A helical minibinder on the sigma factor SigW

The binder covered a mostly helical surface of SigW, an ECF RNA polymerase sigma factor from the Microgenomates group, where aromatic and aliphatic side chains lay among charged ones. All structures and effects on binding described here were computed, and however plausible, they remain predictions.

Target sequence: MKRDVLASLSDEKLVVYVREKDKEAYSEVVRRYGDKLWRYVQYMIRDGDLAAEIVQRAMVKGYENLNSFDVRRKFSSWIYRIAHNETISEMRGRKKILYWPLDADLWGVFESREQSPEDKLDDKLMKEWLDSCMADLSEKYRAVLVLYYLEEKTYEEISEILRISMGTVGTRLSRGKALVKKLCNRNNGKK

Starting binder, 64 residues: MKTRREKAFEAASEELDPKQFKKYEKAEDFIYGDDGSSSSSLSSSEIFFLIYLYLVLQIFFSPN

Co-folded model of the target and the binder:
């Protein structure tokens, strides 16, 4: 099958094609989801190299378990769930690093010769404010906030990815949003 | 019909000063933009900054 035709298939039809016709067509799944999953995992763990390793493992698990996926359901939710589970397993296995503040390297990003001293200070204060907003945000709140606001998933998709009820999605979004707002508005004064 | 993202962007444009809105706009362009030239030059540190800025501002400016 030509690459153009392969690229036009729905995810679910692509899965059927990979199962029945050409296992090498799984590379189209990797093309569709590799960068998306890498971005999601990075939001959770803040380590680009580790995120790439996690996504690689998730893609391998997706391939190995492809025959168990129910094509009547949304493939996007299924592959995101695999990546999410790999991320959580890695975070819990490490035990040492759940969160860390944005480090001094972010300061260096804004030290181009085109920035004034006022701009550099403003960027540093913004980074410190953002770190305070996100401090102590547990993985369960971080996951729903990222999936909803950044990945633009529906309540139903989030429910499928995280294996929680849509009611729980709503509750976690409400509580997570409130917690972020509370942390952002603490002694730093920014609104 | 406006998306969740578009509504938040509009609200942010009304509330943020121009310097702050420019940073928000840069973050959105990184995450969703079709022009990869400027976003392809970002370091890991800048990527994390833009992602967090975008997420926090979406939380503040998204309609319920």
């Amino acid at each position: 099958m030509k690459r153009d035709v392969l690229a036009s298939l729905s995810d679910e039809k692509l899965v059927v094609y990979v199962r029945e016709k050409d296992k090498e067509a799984y590379s189209e799944v990797v093309r569709r989801y590799g960068d998306k999953l890498w971005r999601y995992v990075q939001y959770m763990i803040r380590d680009g190299d580790l995120a790439a390793e996690i996504v690689q493992r998730a893609m391998v698990k997706g391939y190995e378990n492809l025959n168990s996926f129910d094509v009547r359901r949304k493939f996007s939710s299924w592959i995101y769930r695999i990546a999410h589970n790999e991320t959580i397993s890695e975070m819990r296995g490490r035990k040492k690093i759940l969160y860390w503040p944005l480090d001094a390297d972010l300061w260096g990003v804004f030290e181009s010769r085109e920035q004034s001293p006022e701009d550099k200070l403003d960027d540093k204060l913004m980074k410190e404010w953002l770190d305070s907003c996100m401090a102590d945000l547990s993985e369960k709140y971080r996951a729903v906030l990222v999936l909803y606001y950044l990945e633009e998933k529906t309540y139903e998709e989030i429910s499928e990815i995280l294996r929680i009820s849509m009611g729980t999605v709503g509750t976690r979004l409400s509580r997570g949003k409130a917690l972020v707002k509370k942390l952002c508005n603490r002694n730093n004064g920014k609104k | 019909m406006k998306t969740r993202r578009e509504k938040a962007f509009e609200a942010a444009s009304e509330e943020l000063d121009p310097k702050q809105f420019k940073k928000y706009e840069k973050a959105e362009d990184f995450i969703y933009g079709d022009d990869g030239s400027s976003s392809s030059s970002l370091s890991s540190s800048e990527i994390f900054f833009l992602i967090y800025l975008y997420l926090v501002l979406q939380i503040f400016f998204s309609p319920n």

The first candidate substituted F to E at position 48, in the binder's third helix, where the ring lay against target Q42, R46 and D47. This was predicted to be severely damaging. No reliable pose emerged, suggesting that a carboxylate could not replace the ring's broad surface.

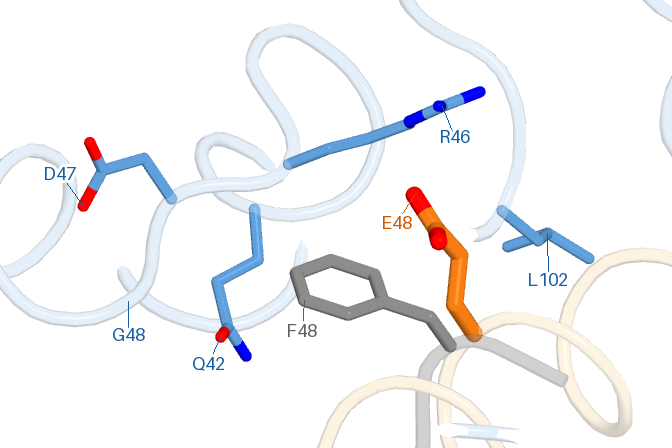
F to E at position 48, overlaid on the earlier pose near target Q42, R46 and D47, with the old side chain gray, the new one orange and target residues blue. Here and below, any dashes link polar atoms that lie close in one sampled model; the description keeps to bonds found in a majority of the models.

Next door, I to S at position 47 replaced a side chain that only grazed target Q42. The candidate came out behind in the prediction, its placement uncertain. So slight a contact hardly explained this, though serine may have weakened the helix.

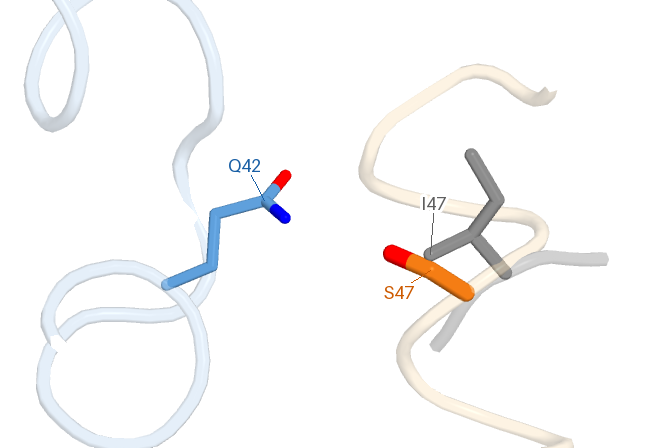
I to S at position 47, beside target Q42.

Two substitutions in that helix came together: Y to W at position 54, which rested on target L150, and I to Y at position 59, which nestled among target L145, Y149, K177, V180 and K181. The pair fell far behind in the prediction and gave no dependable pose. Either larger ring could have caused crowding.

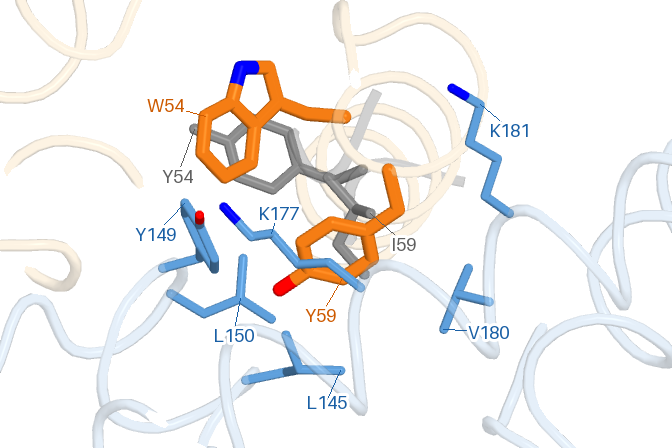
Y to W at position 54 and I to Y at position 59, with target L145, Y149, L150, K177, V180 and K181.

Y to Q at position 54 then altered the contact with target L150 alone. It was predicted to be highly damaging. The complex could not be modelled with confidence, perhaps because a flexible amide covered leucine poorly.

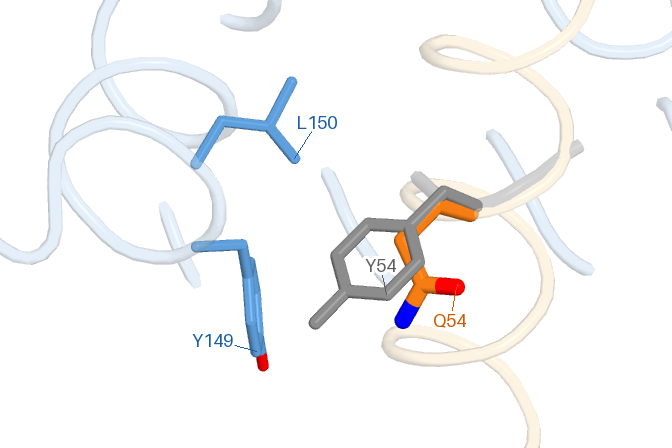
Y to Q at position 54, near target Y149 and L150.

Y to Q at position 52 removed a ring that touched target R46, L102 and M134. This was predicted to be advantageous and became the running best. In a shifted pose, the glutamine hydrogen-bonded to target Y43 and D131 and lay against L130 and M134. A slimmer side chain with a polar tip apparently suited this mixed site.

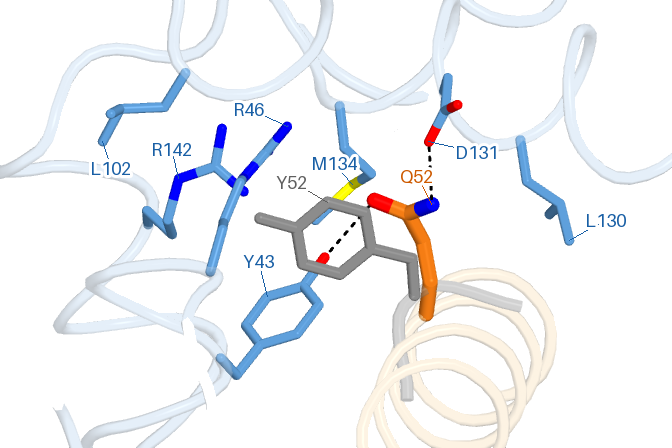
Y to Q at position 52, among target Y43, R46, L130, D131 and M134.

On this new background, F to E at position 48 replaced a ring now contacting target Q42, Y43 and R46. The candidate came out far behind in the prediction. The pose moved, and the glutamate hydrogen-bonded to Q42 but left the other two, probably a poor exchange for aromatic packing.

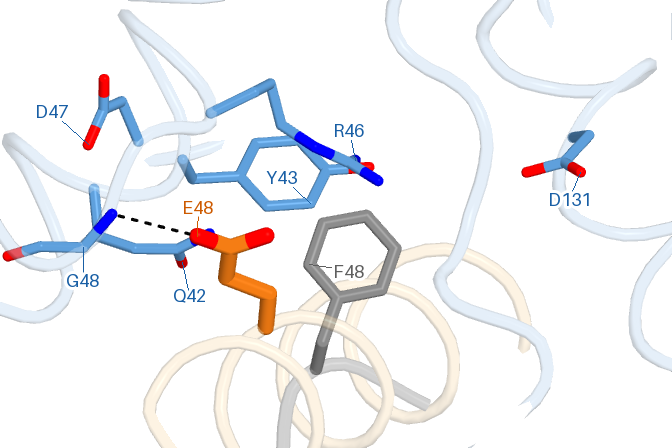
F to E at position 48, with target Q42, Y43 and R46.

L to F at position 55 enlarged a third-helix residue seated against target Y43, M134 and V146. The predicted damage was severe, and no convincing pose remained. The space may have been too tight for a rigid ring.

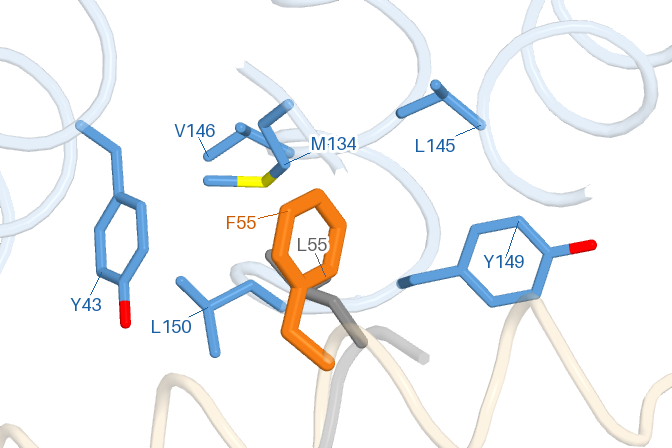
L to F at position 55, among target Y43, M134 and V146.

Near the start of that helix, S to K at position 44 lengthened a residue touching target W38. It was predicted to be damaging. The lysine kept W38, reached target G48 and formed a salt bridge with target D49, so the contacts left the loss unexplained.

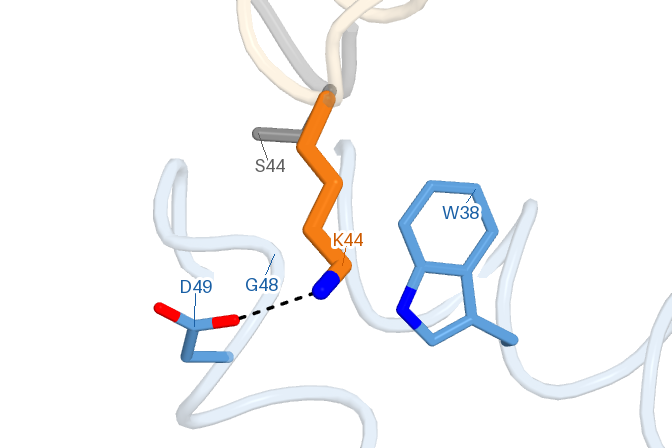
S to K at position 44, near target W38, G48 and D49.

Another candidate combined K to P at position 2, a loop residue without lasting target contact, and F to G at position 9, which lay on target W129 from the first helix. The pair was predicted to be tolerated, leaving the running best unchanged. Neither new residue held the target, and binder A8 also left W129, suggesting that this packing was dispensable.

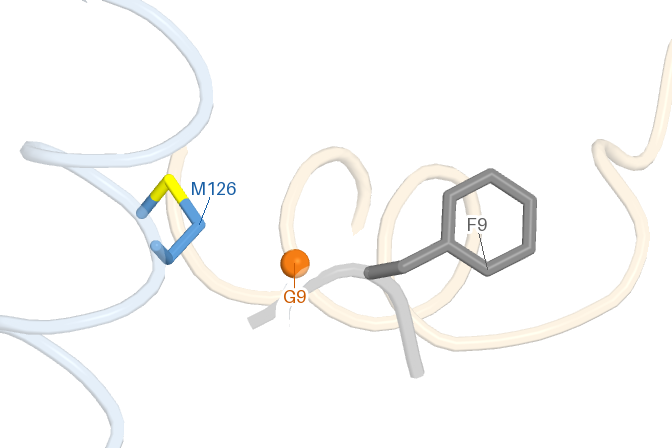
F to G at position 9 near target M126, with the old binder overlaid on the new pose.

F to Y at position 60 added a hydroxyl to a third-helix ring touching target K181 and C184. The candidate came out level in the prediction and was not kept. Tyrosine added packing on target W129 and a hydrogen bond to N185, possibly offset by contacts lost at binder A12 and I59.

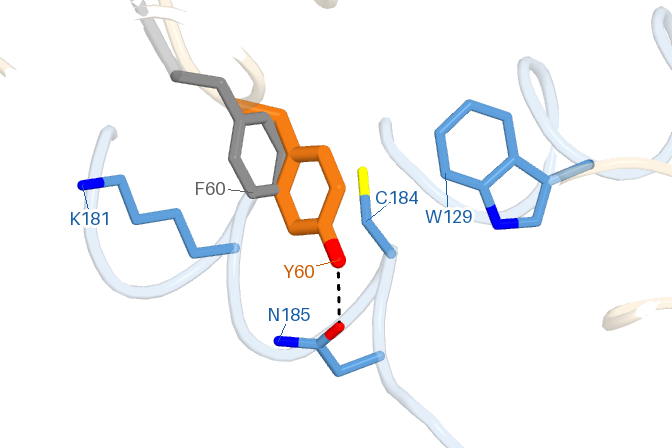
F to Y at position 60, with target W129, K181, C184 and N185.

In the second helix, Q to L at position 20 changed a residue with no persistent target partner. This came out ahead in the prediction and became the running best. Leucine met target M126, and the pose shifted so that binder R4 regained hydrogen bonds to target Y148. Either the nonpolar contact or the repositioning could have helped.

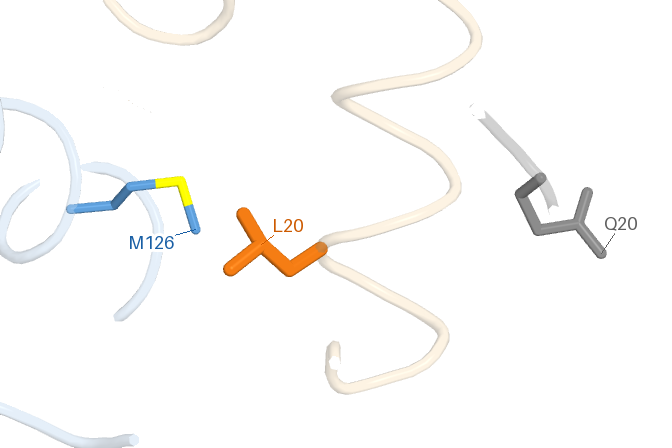
Q to L at position 20 near target M126, with the old binder overlaid on the new pose.

N to E at position 64 changed the binder's terminal residue, which brushed target K177. The prediction showed no real difference, and the running best stood. Glutamate only skimmed target Y148 and K177, presumably too loosely for its charge to matter.

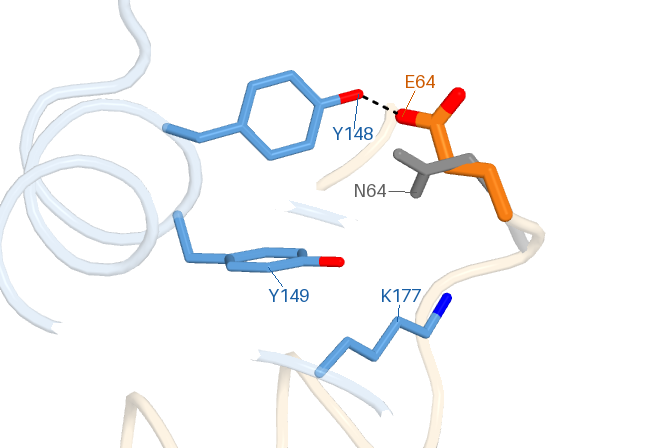
N to E at position 64, near target Y148 and K177.

F to Y at position 49 modified a third-helix ring lying on target M126, K127 and L130. It was predicted to be tolerated but was not retained. Tyrosine hydrogen-bonded to target R46 and D131 while leaving M126 and L130, apparently an even trade.

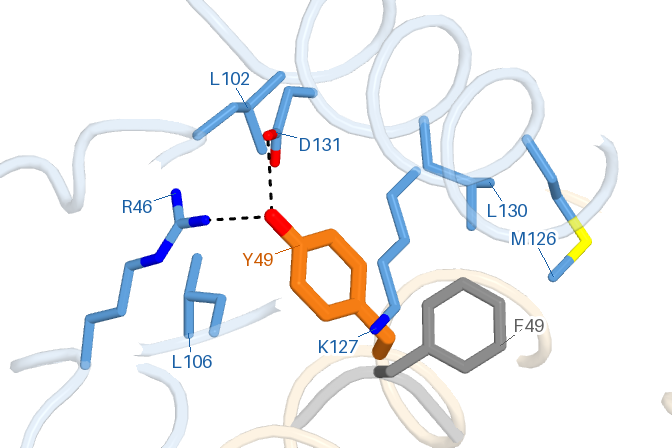
F to Y at position 49, with target R46, M126, K127, L130 and D131.

L to K at position 55, then surrounded by target Y43, V146, Y149 and L150, was paired with S to G at position 62, a loop residue lightly touching target Y149 and K177. The candidate trailed far behind in the prediction, without a trustworthy pose. Burying a charge was the likelier cause, although the glycine could have contributed.

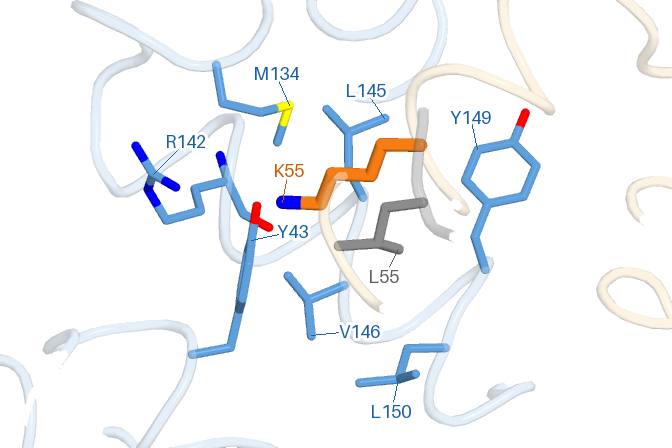
L to K at position 55, overlaid on the earlier pose among target Y43, V146, Y149 and L150.

F to E at position 48, against target Q42, Y43 and R46, was combined with Q to R at position 52, which hydrogen-bonded to target Y43 and D131. Together they were predicted to be damaging. The glutamate made only glancing contacts, while the arginine formed a salt bridge with D131 but left Y43 and approached the like charge of R46.

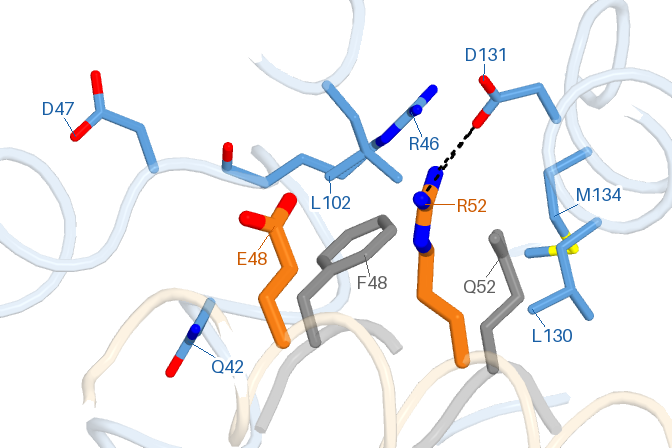
F to E at position 48 and Q to R at position 52, with target Q42, R46, L102 and D131.

F to E at position 48 was then made alone, again removing the ring from target Q42, Y43 and R46. It came out far behind in the prediction. Of those partners, glutamate kept only R46, without a salt bridge. The milder loss in the preceding pair suggested that binder R52 had partly compensated for the missing ring.

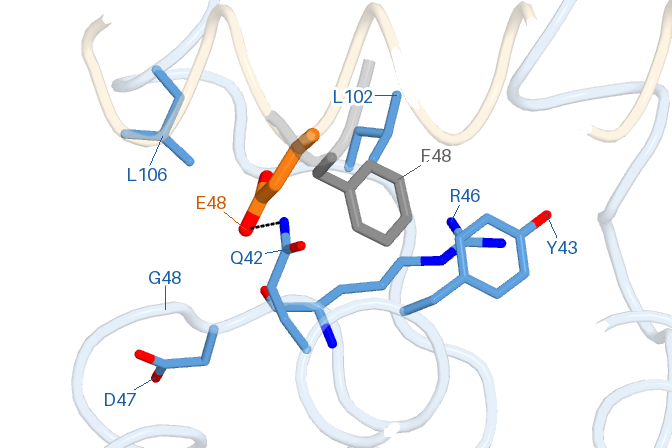
F to E at position 48, beside target Q42, Y43 and R46.

L to T at position 20, on target M126, was joined by F to L at position 60, on target K181 and C184. The pair was predicted to be advantageous and became the running best. Threonine scarcely reached M126, while leucine kept both partners and added target W129. Binder K19 gained a salt bridge to target D122, and binder Y54 returned to target L150. The smaller side chains may have eased the fit, but neither could be credited alone.

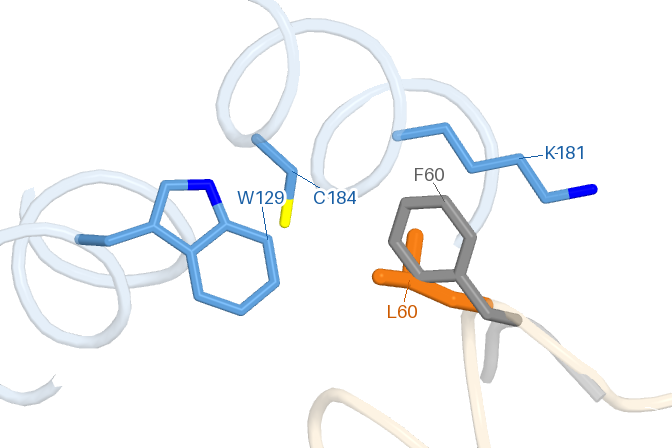
F to L at position 60, with target W129, K181 and C184.

That candidate was the best overall, far ahead of the start in the prediction and with a confidently modelled interface. It differed from the start by Q to T at position 20, Y to Q at position 52 and F to L at position 60.

Final binder: MKTRREKAFEAASEELDPKTFKKYEKAEDFIYGDDGSSSSSLSSSEIFFLIQLYLVLQILFSPN

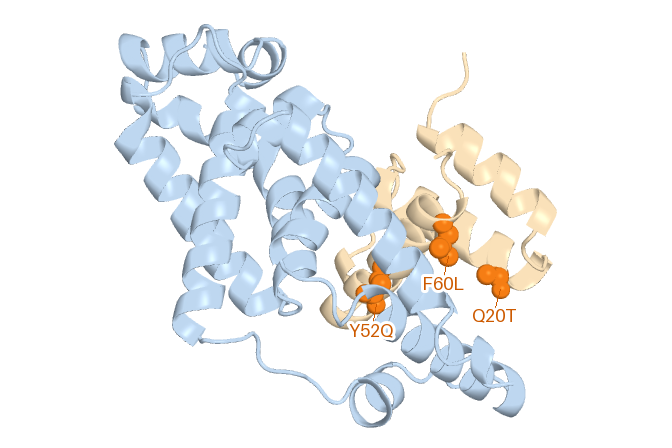
The final complex, with the target pale blue, the binder pale orange and side chains that differ from the start as orange spheres.

The predictions favored a largely nonpolar third helix as the core of the interface: binder F48 across target Q42, Y43 and R46, binder Y54 on target L150, and binder L55 against target Y43 and V146. Aliphatic V56, I59 and L60 continued that face over target W129, L145 and C184, although only position 60 was varied singly. At position 52, glutamine bonding to target Y43 and D131 was preferred to tyrosine, while position 49 accepted either phenylalanine or tyrosine. Around this core, binder R5, K19 and K23 paired with target E152, D119, D122 and D123, contacts that no substitution tested directly.

The predictions argued against glutamate at 48, glutamine at 54, serine at 47, lysine at 44, and a ring or, less certainly, a charge at 55. They favored preserving close nonpolar fit, since an added hydrogen bond or salt bridge often brought no predicted gain.